# A minibinder against a bacterial parvulin-like PPIase

Target, a bacterial parvulin-like PPIase: MSCASVAAAIESWVNVVSVNGVVISREAIARETQHHPAATPAEAWRQSATALVIRQLLLDEALRLGLEPAPVADSEGRKETNEEALARQLVEARVKTPMPDEASCRRYYEQNRKRIRSADLFEADHILFAAAPSNAAARESAKCDAEATIAMLHAEPHRFGDLAKAHSACPSGQHGGDLGQITRGATTAEFDKALATLAPGETTAAPVETRFGFHVIRLRQRIEGRELPFEAVHQRIVDYLAESVERRALAQYVSILAGAANITGIEFGACETQLNRKG

Starting binder, 90 residues: MKFKDIRYDKEKDLHIMITEEGEELEISKEDEAIMNIVAMNLDNPEPPSFEEFKKFMKESGFTDEEQIKDLYERFKRIWDEYKKLQKKKQ

Backbone model:
């Protein structure tokens, strides 16, 4: 190629993601973005390119060391590719971390004791006035019906069950609106937020809007979660601490491999989650 | 000239850049190394010295001193052409 042709190619070359001359195609990065949801397309692209660069670094090192792929299947019968097997085998051979001792597990437990709890339970009732999100007239009607019901319940709170049977679009209406015992996350975010603000025996003061329509919600009882004893969570703490150490050790190993490699098209540092693309 | 893709040709042991029009351009190992050292120095107003270039080329697998001298002259021409293209974009 002429010097002028090579010079013209440089701008396209610097935008191409590569590892030691192995090109990571724009198509491969685009396919990878399905696995990296992010706030912006640019961040999803960077995370995807970073992930593929890491895979290539591990593959190159595994091949340099002469590892032979030994693919395994997971519990669902999915078999590793040769490249996936090589990366796993390399990490297993070169990234070794000690298991956390009991003292470290107890320190973590004591520092996090208040957050290590069983789930809260809510005994709640509701009345649903259903309306599709796209139907503004139905939504206004459902909102008005919910407001009227709240007003009736303010005057006659004992009627909740009867009003649920008469008006609720939810199957629970046939049982007076009773949802039984529910945990946080079992319902929509709007419903959960409303439950969190209620005192026992209290009904929502205004209709709660969700994608299903408008709800009138009553909290019968909140059963607070309890602090779990160390013995109940010890193995979970072991697994968490071990995984955390392994992630840091892997990041350090990858950083060493990256420091010895020629990486183009992205900025690659010690902490991959903080990498910024330069274009 | 714009490029839409790059592939590795195992038979020729080189990269091929594909233009938006679909033309395939073979990139020699020498020109690939030159393109890489330019990419590493995009923000520098002056090209790397011969000693810096020579160190990079040796790390890239080039050991023939006379070849490296010839490639430095080609590198300087490519650098000048690239900097001219950057000025046109201002």
């Amino acid at each position: 190629m002429s010097c002028a042709s090579v010079a013209a190619a440089i701008e396209s070359w610097v935008n191409v993601v590569s590892v030691n001359g192995v090109v990571i195609s724009r198509e491969a990065i685009a396919r990878e973005t399905q696995h990296h949801p992010a706030a912006t397309p640019a961040e999803a692209w960077r995370q995807s390119a970073t992930a593929l660069v890491i895979r290539q670094l591990l593959l190159d090192e595994a091949l340099r060391l002469g590892l032979e792929p030994a693919p395994v299947a997971d519990s669902e019968g999915r078999k590793e590719t040769n490249e996936e097997a090589l990366a796993r085998q390399l990490v297993e051979a070169r990234v070794k971390t000690p298991m956390p001792d009991e003292a470290s597990c107890r320190r973590y437990y004591e520092q996090n004791r208040k957050r290590i709890r069983s789930a809260d339970l809510f005994e709640a009732d509701h009345i649903l006035f259903a309306a599709a999100p796209s139907n503004a007239a139905a939504r206004e009607s459902a909102k008005c019906d919910a407001e009227a019901t709240i007003a009736m319940l303010h005057a006659e709170p004992h009627r909740f069950g009867d009003l649920a049977k008469a008006h609720s679009a939810c199957p629970s209406g046939q049982h007076g609106g009773d949802l039984g015992q529910i945990t946080r996350g079992a319902t929509t975010a709007e419903f959960d937020k409303a439950l969190a603000t209620l005192a026992p025996g209290e009904t929502t003061a205004a209709p709660v809007e969700t994608r299903f329509g408008f709800h009138v919600i009553r909290l019968r009882q909140r059963i607070e979660g309890r602090e779990l004893p160390f013995e109940a969570v010890h193995q979970r703490i072991v697994d968490y601490l071990a995984e955390s150490v392994e992630r840091r050790a892997l990041a350090q190993y990858v950083s060493i491999l990256a420091g010895a490699a020629n990486i183009t098209g992205i900025e690659f540092g010690a902490c991959e989650t903080q990498l910024n693309r330069k274009g | 000239m714009k490029f839409k893709d790059i592939r590795y040709d195992k038979e020729k042991d080189l990269h091929i850049m594909i233009t938006e029009e679909g033309e395939e351009l073979e990139i020699s190992k020498e020109d690939e190394a030159i393109m890489n050292i330019v990419a590493m120095n995009l923000d520098n107003p002056e090209p790397p010295s011969f000693e810096e270039f020579k160190k990079f080329m040796k790390e890239s697998g080039f050991t023939d001193e006379e070849q490296i001298k010839d490639l430095y002259e080609r590198f300087k021409r490519i650098w000048d052409e690239y900097k001219k293209l950057q000025k046109k974009k201002q």

The starting design lay against the target's N-terminal helix. Binder helices 1 and 3 covered target C3, V6, A7 and I10, while its strands and helix 1 surrounded target W13. Nothing was measured at the bench, and all structures and outcomes here are computed predictions.

## Strands and helices around the target's N-terminus

The first step modeled K4L, which appeared to leave binding unaffected. Neither lysine nor leucine at this position in binder strand 1 held a steady contact with the target, so the added hydrophobicity probably had nothing to engage.

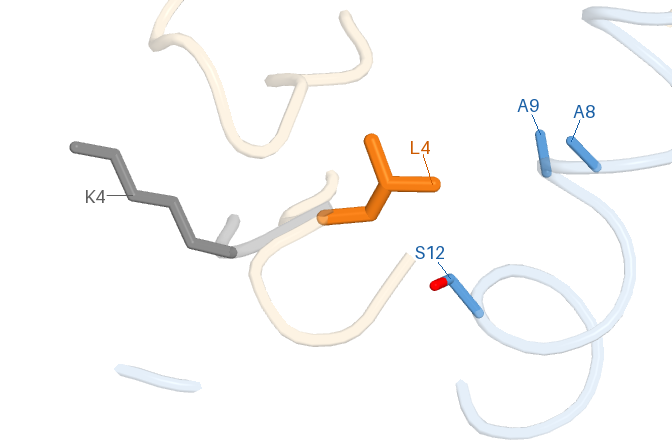
Close-up of K4L near target A8, A9 and S12, with the old side chain gray, the new one orange and target residues blue. Throughout, dashed lines are the polar contacts of just the one model drawn; only those that persist from model to model count as bonds in the text.

The predicted effect of M17L on binding was neutral. In strand 2, methionine had rested against target A9 and S12, whereas leucine met target M1. Binder I27 meanwhile shifted from M1 to W13, suggesting an even exchange of nonpolar contacts. Neither K4L nor M17L was kept.

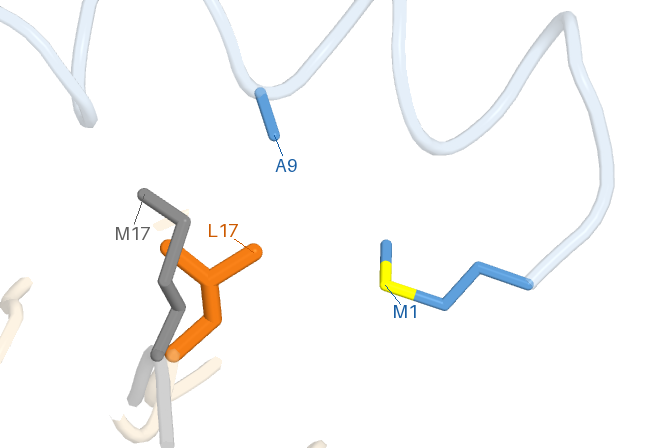
M17L with target M1 and A9.

With V38W, predicted affinity was compromised. The valine in helix 1 had touched target I10, and the variant could not be placed reliably on the target. The much larger indole may not have fitted between the helices.

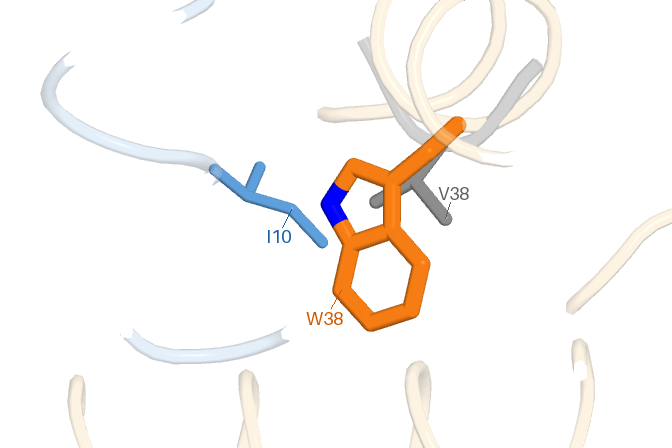
V38W with target I10.

Introduced together, F3L/R77Q/I78M impaired modeled binding and left the pose uncertain. Binder F3, in a loop, had covered target A8 and A9. In helix 3, R77 had touched target C3, and I78 had spanned C3, V6 and A7. The fit against these small residues may have suffered, but no single change could be blamed.

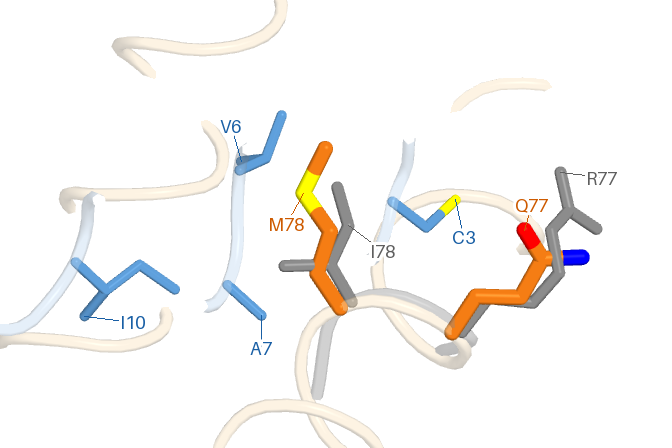
I78M and R77Q with target C3, V6, A7 and I10.

E81R was probably a wash and was not retained. The glutamate in helix 3 had touched target A4, and the longer arginine also reached C3. Losses elsewhere, including the hydrogen bond from binder Q86 to target E11, may have offset that gain.

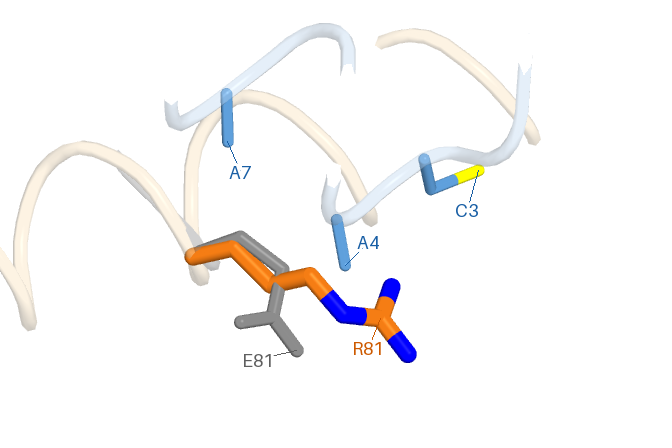
E81R with target C3, A4 and A7.

Under E26Y, predicted binding was unaffected, and the starting design remained the best design so far. Both side chains in strand 3 only grazed target M1, so the ring found no appreciable new surface.

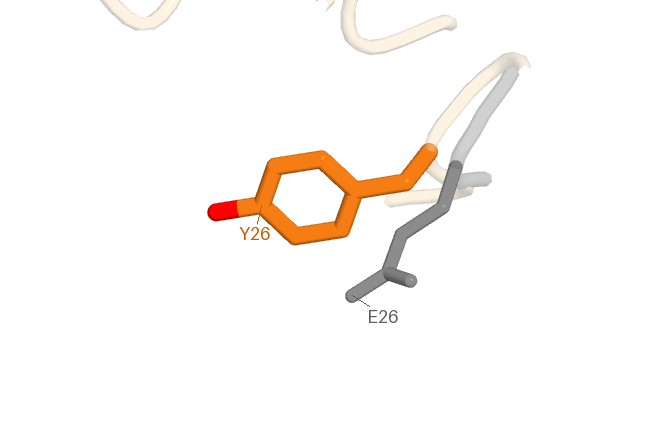
E26Y, with no target residue near enough to be drawn.

## The loop after strand 1, helix 3 and their neighbors

The next step modeled K10R, which appeared to enhance binding greatly and was carried forward. The lysine in this binder loop had lacked a steady partner, but arginine formed a salt bridge with target E83. Binder D5 also settled against target S25 and R26, hydrogen bonding to the R26 backbone. Since both side chains are positive, the advantage probably came from arginine's reach and its broad guanidinium group.

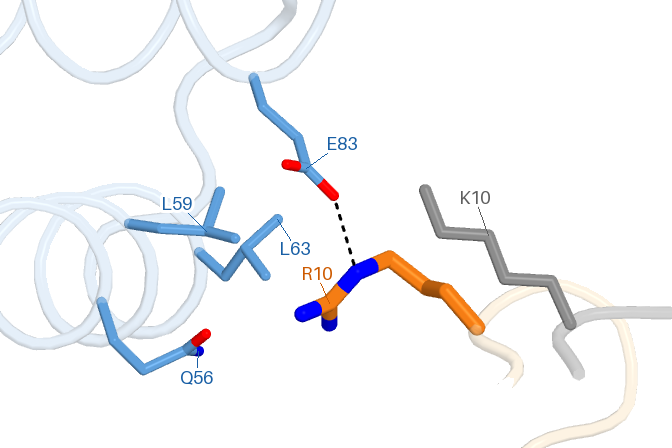
K10R with target Q56, L59, L63 and E83.

The computed effect of E81K was strongly negative against the new best design so far. Lysine added target C3 to the existing A4 contact, as arginine had done, and no contacts were lost elsewhere. The contacts did not explain this result.

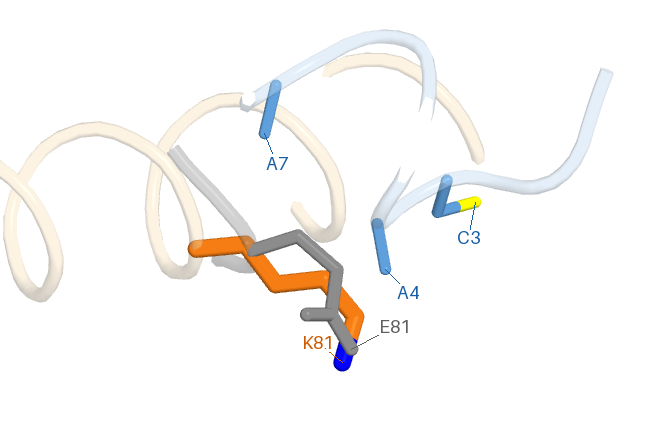
E81K with target C3, A4 and A7.

For L25D/Y82F/Q86Y, predicted affinity was severely compromised, and no dependable pose emerged. Binder L25 in strand 3 had lain against target M1, while in helix 3 Y82 had met target I10 and Q86 had only brushed E11. Placing a carboxylate beside methionine was one plausible cost, although the changes were not separated.

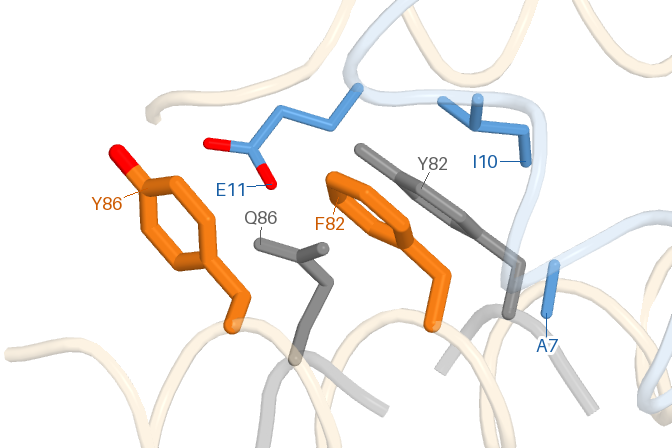
Y82F and Q86Y with target A7, I10 and E11.

Swapped into the best design so far, R10N/N36M/E81V sharply impaired modeled binding and left the placement unresolved. Asparagine could not preserve the salt bridge to target E83, and methionine lacked the amide with which binder N36, in helix 1, had hydrogen bonded to target W13. Valine also shortened the side chain facing target A4. Any of these could have contributed.

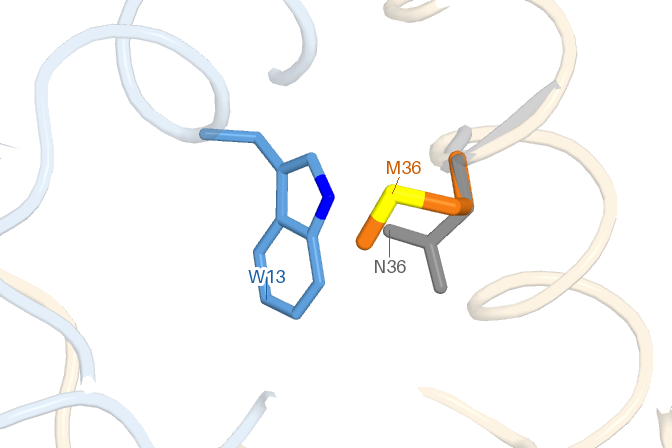
N36M with target W13.

H15N/E32H/L85F was a probable impairment, and a large one, with no trustworthy pose. Binder H15 in strand 2 had touched target W13 and V23 and hydrogen bonded to the backbone of G21 and V23. E32 in helix 1 had also flanked W13, and L85 in helix 3 had covered target A7 and A8. Disturbance around the tryptophan could not be distinguished from crowding at the alanines.

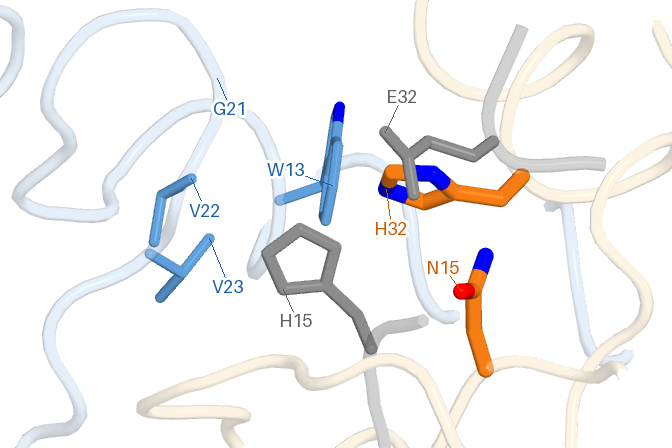
H15N and E32H with target W13, G21, V22 and V23.

Under R10I, predicted binding was far worse. Isoleucine lost the salt bridge to target E83 and found no steady replacement. Along strand 1, binder D5, I6 and Y8 also lost contact with target S25, S12 and V22, respectively. This single change suggested that the arginine helped to hold the adjoining strand against the target.

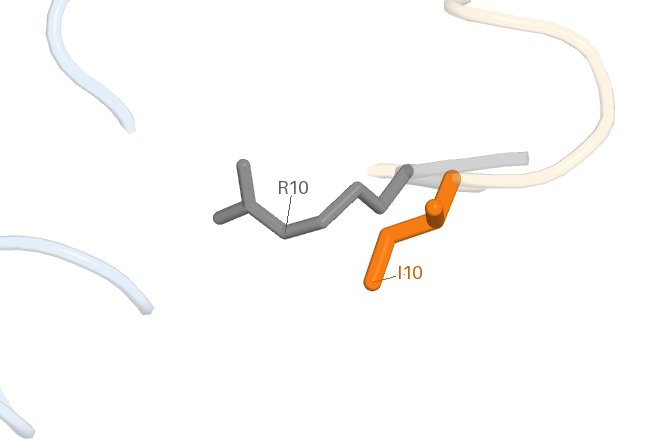
R10I, with no target residue near enough to be drawn.

## The helical face and flanking strands

The following step modeled E26P/M40E/E81K, which appeared to enhance binding and became the best design so far. Proline in strand 3 still only skimmed target M1, position 40 in helix 1 had no steady contact before or after, and K81 again reached target C3 and A4. Elsewhere, binder M17 gained target M1, and I27 gained W13. Because E81K alone had been strongly unfavorable, its effect seemed to depend on one or both companions, perhaps through backbone shape or charge balance. The contacts did not settle how.

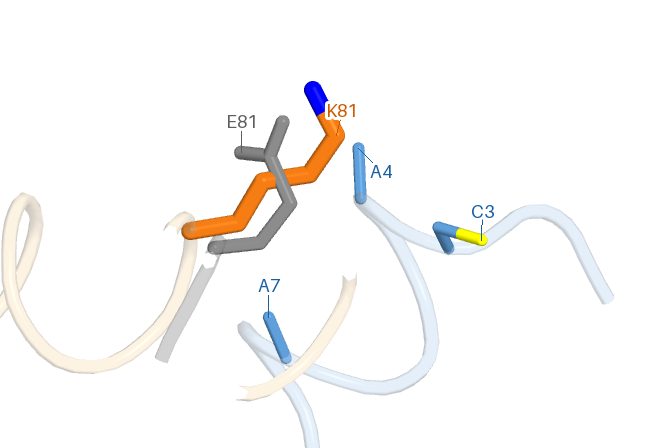
E81K with target C3, A4 and A7.

The predicted effect of M35W/A39I/L85F was strongly negative, and the complex could not be modeled with confidence. In helix 1, M35 had fitted among target V6, I10 and W13, and A39 had lightly touched V14. Binder L85 had lain over target A7 and A8. All three replacements were larger, making crowding a reasonable inference for the set.

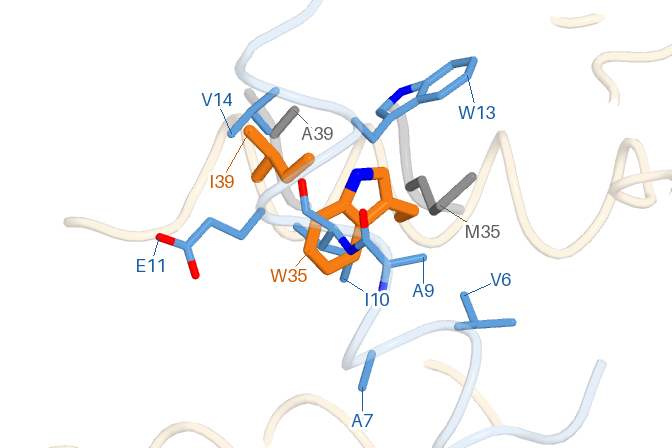
M35W and A39I with target V6, A7, A9, I10, E11, W13 and V14.

With I27A/R74A/I78M, computed affinity was heavily compromised, and the pose was again uncertain. The alanines removed the loop side chain resting on target W13 and the helix 3 arginine that had touched target C3 and hydrogen bonded to the M1 backbone. Methionine replaced the branched residue over target C3, V6 and A7. I78M had now appeared in two unfavorable sets, but never alone.

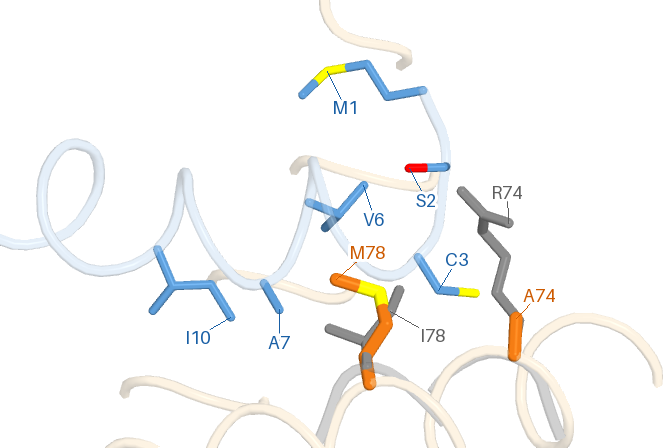
I78M and R74A with target M1, S2, C3, V6, A7 and I10.

Placed in the best design so far, D5T greatly impaired predicted binding. The aspartate in strand 1 had lain against target S25 and R26 and hydrogen bonded to the backbone of R26 and E27, despite the nearby negative charge of E27. Threonine touched and hydrogen bonded to E27 only, and the binder's M17 and I27 lost target M1 and W13, respectively. The carboxylate's hold on the backbone apparently outweighed any repulsion.

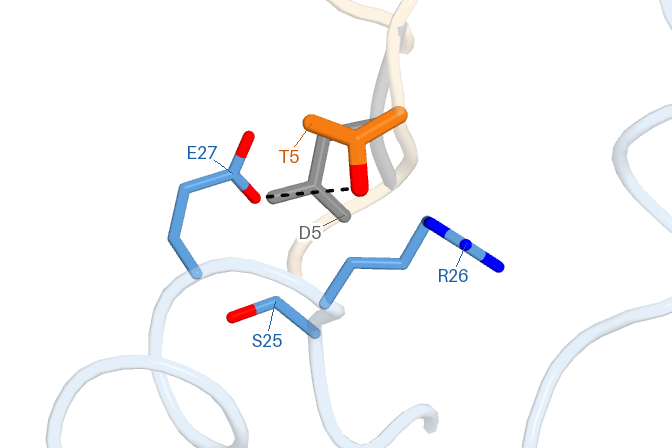
D5T with target S25, R26 and E27.

## The interface as a whole

The best design overall carried K10R/E26P/M40E/E81K. It had a confidently modeled interface and was predicted to bind far better than the starting design.

Final binder: MKFKDIRYDREKDLHIMITEEGEELPISKEDEAIMNIVAENLDNPEPPSFEEFKKFMKESGFTDEEQIKDLYERFKRIWDKYKKLQKKKQ

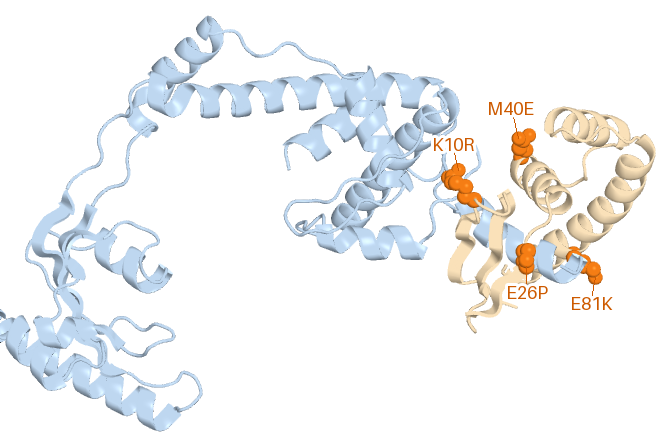
The whole final complex, with the target pale blue, the binder pale orange and side chains that differ from the start as orange spheres.

The predictions favored a close, largely nonpolar fit along the target's N-terminal helix. Binder M35, V38, I78, Y82 and L85 covered target V6, A7, A8 and I10, while I6, H15, I27, E32 and N36 enclosed target W13. Polar contacts bordered this surface, with binder H15 and R74 bonding to target backbone and K89 pairing with target E11. Most of these positions were changed only in combination or not at all, so their individual requirements remained uncertain.

The clearest predicted preferences were for arginine at binder position 10, facing target E83, and aspartate at position 5, facing the backbone of target R26 and E27. Lysine at position 81 was favored only alongside E26P/M40E, and hydrophobic changes at positions 4 and 26 offered no gain. The predictions argued against losing the arginine or the aspartate, and against adding bulk to helix 1 where it met target I10.